# Side-chain edits in a minibinder against an ABC transporter ATP-binding protein

A phenylalanine in a surface loop marks this site on the ATP-binding protein of a Lactobacillaceae amino acid ABC transporter. All structures here are predictions, and every outcome is computed from their interfaces rather than measured.

Target sequence: MLKINEIKKSFGKKAVLKGISAKFPQGKTTVIVGPSGSGKTTLLRSLDMLVTPDSGTLDFDDLHLDFAKPISNKENKELRDKTSMVFQNWNLFPNLTILKNITASPIFVHHVAKEQAETNAHNLLKEVGLDEYADAYPDELSGGQQQRISICRALAVKPEYILLDEPTSALDPESEMMILKMLERLAKEGQSMIMVTHNMQFAKDAADKILFVENGEVEFDGAKDAFFSQSSIRVKEFLQGISLK

Starting binder, 64 residues: MRFPRFTEETLEQFYRALEIFARESGDPEAFAEVLNAYREYRENGSDPAEFVRRLDRILEKLLE

Co-folded model of the target and the binder:
Amino acid sequence: MLKINEIKKSFGKKAVLKGISAKFPQGKTTVIVGPSGSGKTTLLRSLDMLVTPDSGTLDFDDLHLDFAKPISNKENKELRDKTSMVFQNWNLFPNLTILKNITASPIFVHHVAKEQAETNAHNLLKEVGLDEYADAYPDELSGGQQQRISICRALAVKPEYILLDEPTSALDPESEMMILKMLERLAKEGQSMIMVTHNMQFAKDAADKILFVENGEVEFDGAKDAFFSQSSIRVKEFLQGISLK
Amino acid sequence: MRFPRFTEETLEQFYRALEIFARESGDPEAFAEVLNAYREYRENGSDPAEFVRRLDRILEKLLE
């Protein structure tokens, strides 16, 4: 299980994370919500050290990181090997085929045999209806198709947790629905997921846990039913604000 | 090998994909070279074609 304690992060003089503690249950979907500028994305990216916190601790099973101390390359790699990230703007290699985008990390980072990695990649592509594009390049696909490919890439390394950073915000509504249905299926299959999104309907429908972050602090941490049933004045104000939009 | 048309969006996608991949590979020299190439392109205005060639060379080494 992934846990953090008193995570702090500043960029220059701006404190973005002011001491965040949370638990991310395995086999569950945790959705991180909050207003723009709340620190949600910085928090998410801290969970695999894409952003390295200034202080605090991270525990993941037997792995313990204290960010006030130097983190070794071995410790960093151990954390990265347990997670994968899906980005708002997919970040596929434009000069590699779709198949090579999915197989690169399994083959060259995790040393999976090429034939096994390619077989698995084709199976993932079939599940998202894009196997016919295996030999195509990203610019031959739509943003929604590229985002489905980036999720295939994230799954191909068989992570314990998938970290999703606003995975539908750059997509039209039809493409968004397709991605959200894919994520709901992964959730039902027991994939651990941590997601930053502004889509409150998805949070209501698919989250197990809500982490509400505002001004670099946790304002709510609990089951989705408690969050949406108005557990605090601040939660009520947040929900009323998004309803008026 | 295919050379896509160079737009700011395509260059950013290539850089971000490679930054992440080099970090995953645990090769600190390759990771530093990716960051240096991006800084020279963004801050010093280096030639976009040279930027792409540098990134492609780094990627090819990591795919060996």

That phenylalanine, target F93, meets binder F14, A17, L18 and F21 in helix 1 and L59 in helix 3. Each step edits the current lead, initially the starting binder. Edited residues belong to the binder, and the residues they contact belong to the target.

## Step 1: P4→S, L18→F, L62→F

P4, in the binder's N-terminal loop, rests on target P94 and N95. L18 touches F93, and L62 grazes F108. The variant scores far below the lead. No reliable pose emerges, so the contacts cannot explain the loss.

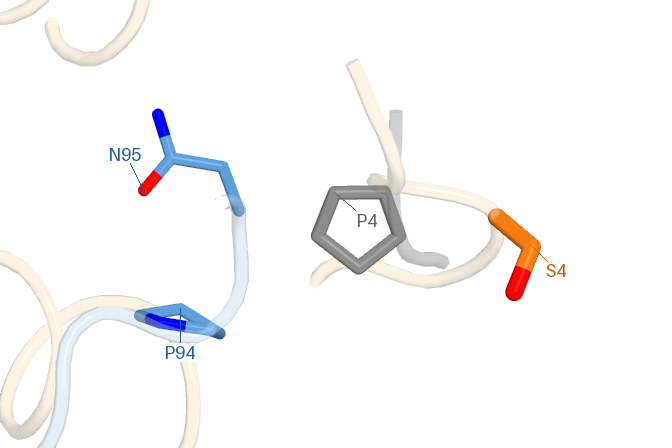
P4→S beside target P94 and N95, with the old side chain gray, the new one orange and target residues blue. Each close-up shows one of several predicted models, with close polar atoms joined by dashes; the text goes by what most predictions agree on, which may be fewer bonds.

## Step 2: P4→A, E24→R, L62→E

P4 lies against P94 and N95, E24 hydrogen-bonds to S105 and touches V109, and L62 brushes F108. Predicted affinity is much lower. R24 switches to a salt bridge with D48 and contacts with R80 and T83, while E62 still only brushes F108. A4 loses steady contact and binder R2 loses both salt bridges, suggesting a loosened N-terminal loop.

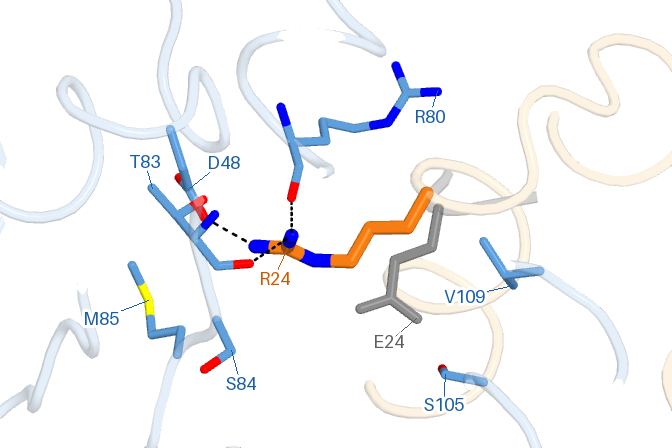
E24→R among target D48, R80, T83, S105 and V109.

## Step 3: L18→W, R23→Y, E64→Y

L18 contacts F93, and terminal E64 skims F108. R23 hydrogen-bonds to the D48 and M49 backbone and lies along L50 and R80. These edits are predicted to impair binding severely. The pose is uncertain, and crowding by three large rings is only a possibility.

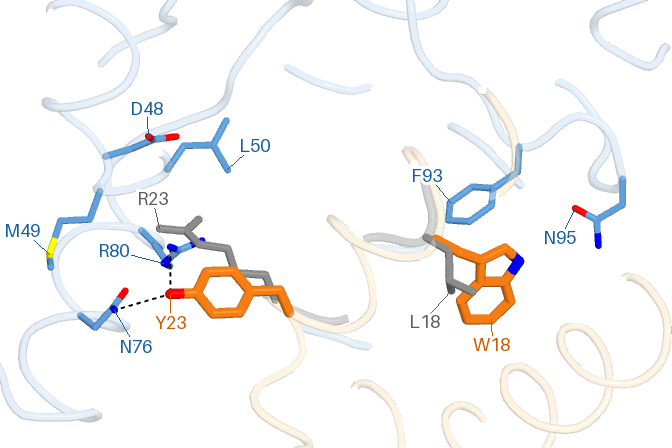
R23→Y and L18→W with target D48, L50, R80 and F93.

## Step 4: Q13→L, A17→V, L59→I

Q13 hydrogen-bonds to the backbone of N89 and N91, while A17 and L59 flank F93, with L59 also reaching L96. The result falls far below the lead in score, without a dependable pose. Leucine cannot supply Q13's side-chain hydrogen bonds, and β-branched residues may fit poorly around F93.

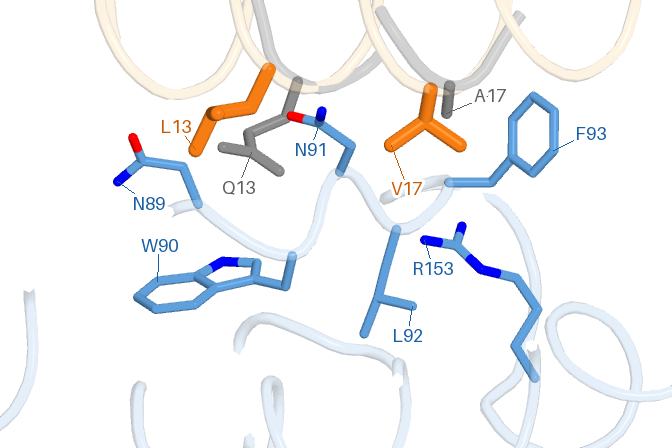
Q13→L and A17→V, overlaid on the earlier pose, near target N89, N91 and F93.

## Step 5: R23→A, L63→I

R23 spans D48, M49, L50 and R80, and L63 rests on F108. Predicted affinity drops sharply. A23 keeps only a backbone hydrogen bond to R80, and I63 scarcely reaches F108, although binder F21 now does. Reduced coverage at both edited positions is a plausible cause.

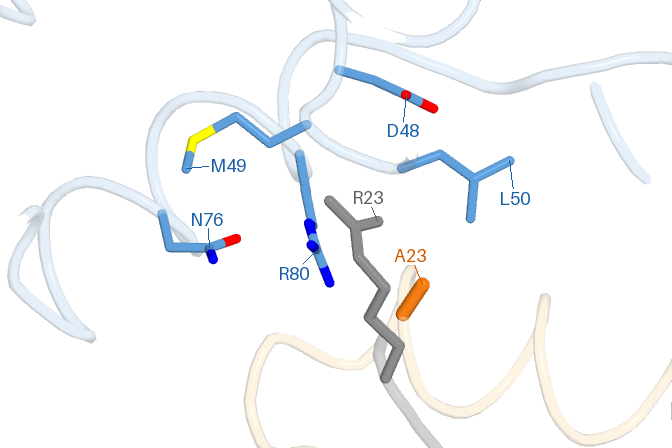
R23→A near target D48, M49, L50 and R80.

## Step 6: Q13→M, A17→P, L18→Y

Q13 bonds to the N89 and N91 backbone, and A17 and L18 sit against F93. This combination scores well below the lead, by a large margin. M13 merely touches N89, P17 meets N91 and F93, and Y18 stays on F93, while binder R2 loses Y137 and E140. A mid-helix proline may strain the binding face.

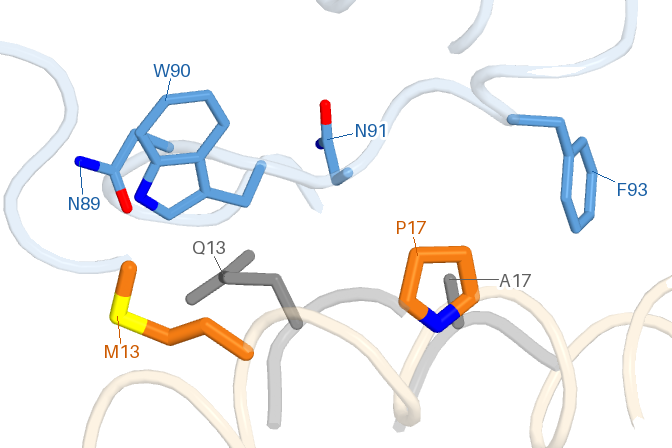
Q13→M and A17→P near target N89, N91 and F93, with the old binder overlaid on the new pose.

## Step 7: F14→T, L63→R

F14 covers F93, P94 and N95, and L63 contacts F108. Predicted affinity is far lower, and the binder cannot be placed with confidence. Both edits remove hydrophobic surface facing a target ring, which may explain the loss.

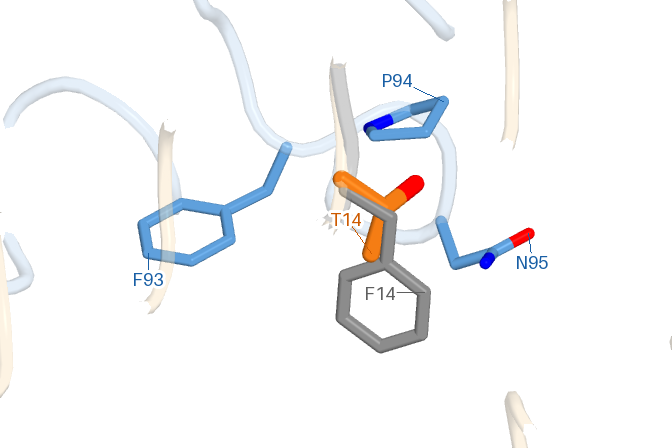
F14→T beside target F93, P94 and N95.

## Step 8: R2→A, R16→P, E64→D

R2 lies on Y137 and forms salt bridges with D139 and E140. R16 touches N91, and E64 grazes F108. The set is predicted to impair binding greatly, and its pose is unresolved. Lost charge pairing or a proline within helix 1 could be responsible.

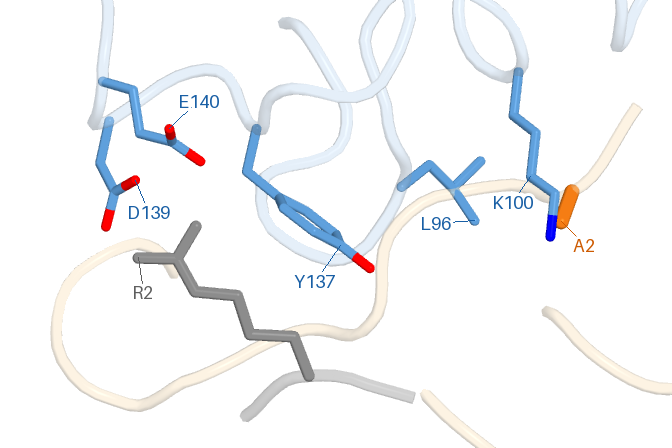
R2→A, overlaid on the earlier pose, near target Y137, D139 and E140.

## Step 9: M1→W, R23→H

M1 has no stable target contact, whereas R23 engages D48, M49, L50 and R80. The pair scores far below the lead. With no trustworthy pose, neither edit can be singled out.

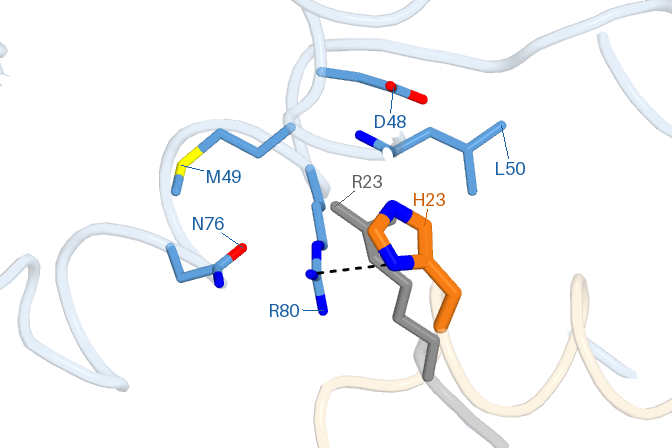
R23→H near target D48, M49, L50 and R80.

## Step 10: P4→F, L63→E

P4 sits on P94 and N95, and L63 on F108. A large fall in predicted affinity follows, with no settled pose. Glutamate is probably a poor partner for the F108 ring, though the loop edit may contribute.

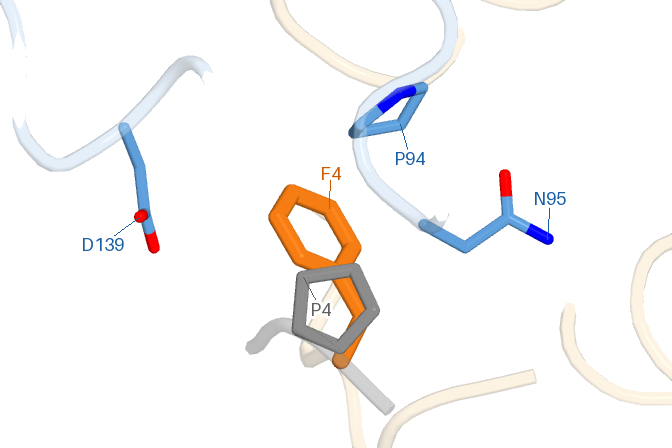
P4→F, overlaid on the earlier pose, near target P94, N95 and D139.

## Step 11: F14→I, F21→V

Both rings contact F93, with F14 extending to P94 and N95, and F21 to A104, S105 and V109. Their replacement is predicted to impair binding heavily. No convincing pose results, perhaps because the smaller branched side chains underfill the space around F93.

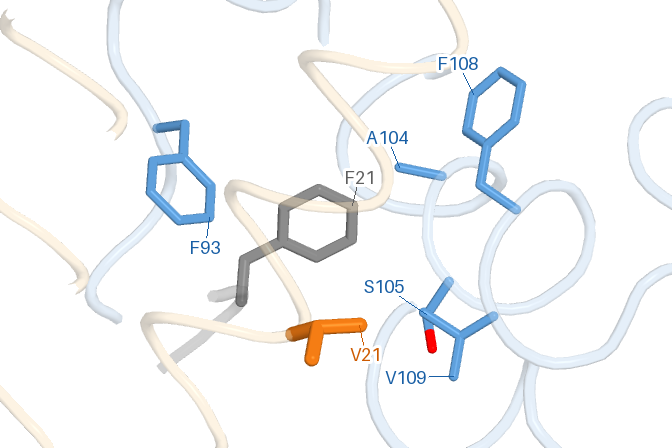
F21→V among target F93, A104, S105 and V109.

## Step 12: F14→Y, I20→Q

F14 lies across F93, P94 and N95, and I20 touches F87. The variant scores above the lead and replaces it. Y14 preserves the ring contacts and adds a hydrogen bond to N95, as binder D56 loses its own. Q20 stays on F87, and binder F3 now reaches N95. Adding polarity without giving up the ring plausibly helps, but neither edit is tested alone.

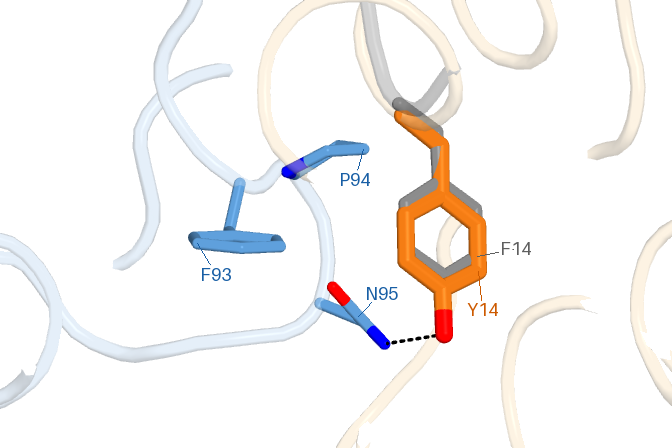
F14→Y beside target F93, P94 and N95.

## Step 13: R23→L, E24→W, L63→W

In the current lead, R23 also forms a salt bridge with D48. E24 hydrogen-bonds to S105, and L63 touches F108. Predicted affinity is lower. L23 keeps L50 and R80, W24 turns to R80, and W63 covers L96 and F108. The added packing apparently fails to repay the lost polar bonds to D48, M49 and S105.

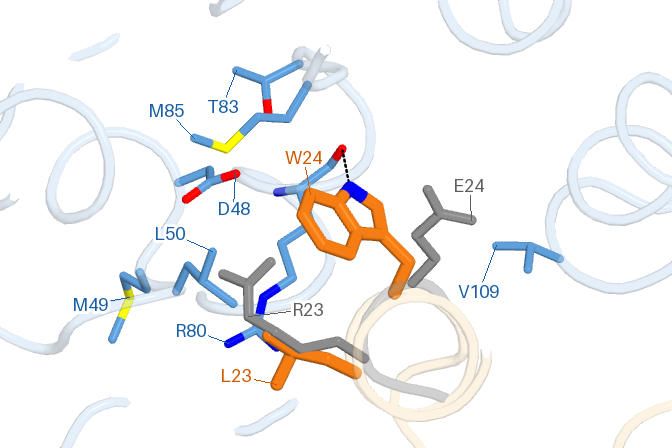
R23→L and E24→W near target D48, L50, R80 and V109.

## Step 14: R23→H, F31→Y, L63→M

R23 bonds to D48 and M49 but sits near the like-charged R80. F31, in helix 2, has no steady target contact, and L63 meets F108. Together the edits are predicted to improve binding, and all three carry forward.

H23 retains L50, R80 and a hydrogen bond to the D48 backbone. Y31 grazes L50, M63 stays on F108, and binder Q20 gains a hydrogen bond to R153. Relief of repulsion from R80 may help, but R23→H also appears in step 9, so its effect seems to depend on the accompanying residues.

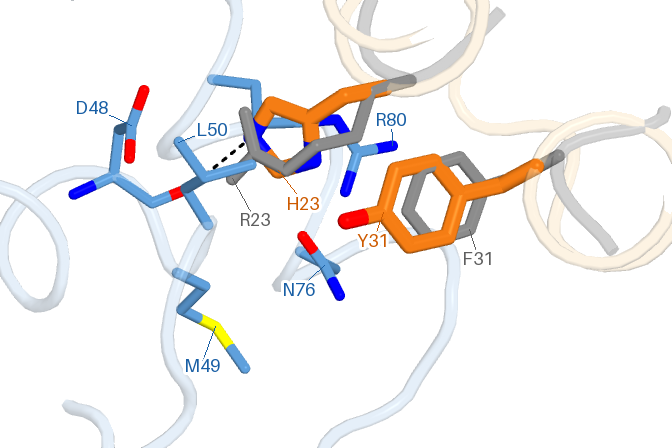
R23→H and F31→Y near target D48, L50 and R80.

## Step 15: R2→L, Q13→N, A17→L

R2 engages N95, Y137, D139 and E140. Q13 bonds to the backbone of N89, N91 and L92, and A17 touches L92 and F93. The variant scores far below the current lead, and its pose shifts. L2 loses steady contact, N13 keeps only N89, and L17 adds N91. Binder M1 and F3 also lose contacts, suggesting that the N-terminal loop has lost its anchor.

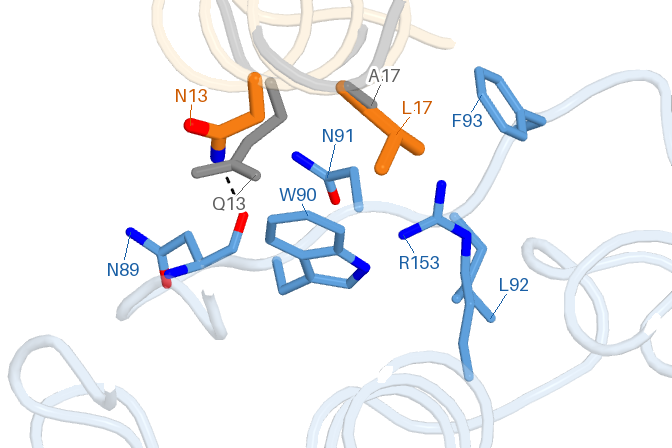
Q13→N and A17→L near target N89, N91, L92 and F93, with the old binder overlaid on the new pose.

## Step 16: F3→P, P4→V, M63→F

F3 touches P94 and N95, P4 touches P94, and M63 contacts F108. Predicted affinity is essentially unchanged, so the lead stays. P3 disengages, V4 meets N95, and F63 reaches both A104 and F108. The new packing may offset lost bonds from binder R2 to E140 and from binder Q13 to N89 and N91.

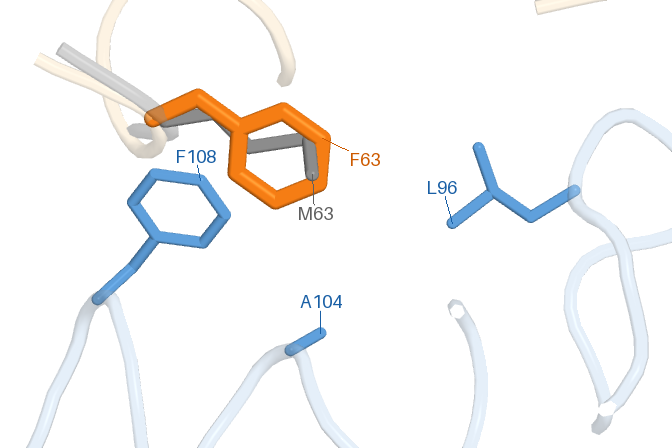
M63→F near target L96, A104 and F108.

## Step 17: Q13→S, Q20→M

Q13 bonds to the backbone of N89, N91 and L92. Q20 rests on F87 and hydrogen-bonds to R153 and the M85 backbone. The pair scores about level with the lead, which is retained. S13 keeps the L92 bond, and M20 lies against F87 and R153, so packing may substitute for some hydrogen bonding here.

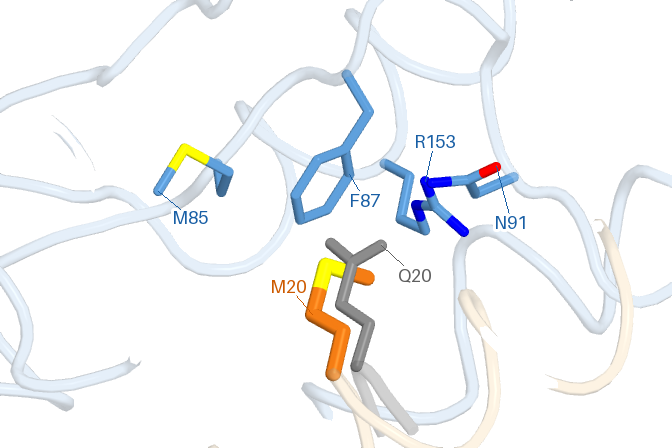
Q20→M among target M85, F87 and R153.

## What the predictions favor at this site

The best design comes from step 14 and carries F14→Y, I20→Q, R23→H, F31→Y and L63→M. It scores above the starting binder, with a confidently modelled interface.

Final sequence: MRFPRFTEETLEQYYRALEQFAHESGDPEAYAEVLNAYREYRENGSDPAEFVRRLDRILEKLME

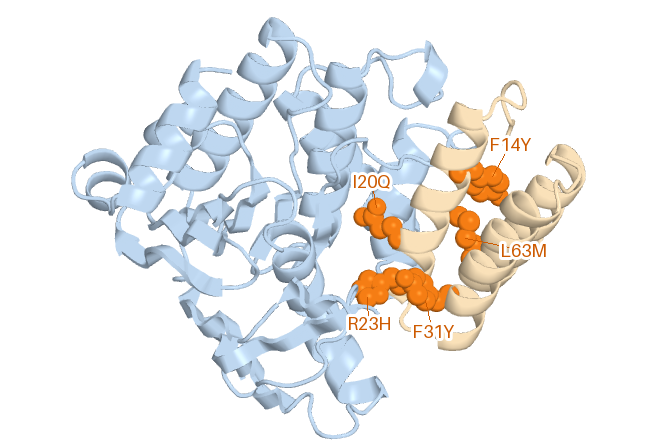
The final complex, with the target pale blue, the binder pale orange and side chains that differ from the start as orange spheres.

Because every step combines edits, preferences at single positions remain inferences. The predictions favor enclosing target F93 with aromatic rings at binder positions 14 and 21, a small residue at 17, and leucines at 18 and 59. Tyrosine at 14 can also bond to target N95. Target F108 suits a hydrophobic residue at binder position 63, such as methionine, leucine or phenylalanine.

Around this core, the favored binder residues are arginine at 2 for target D139 and E140, a hydrogen-bonding side chain at 13 for the target's N89–L92 backbone, and glutamine or methionine at 20 for target F87 and R153. Binder position 23 suits a side chain that covers target L50 and R80 while bonding to D48, with glutamate at 24 for target S105.

The features to avoid, all seen in variants with much lower predicted affinity, are proline within helix 1, smaller side chains at 14 and 21, larger ones at 17 and 18, a charge at 63, and loss of the arginine at 2.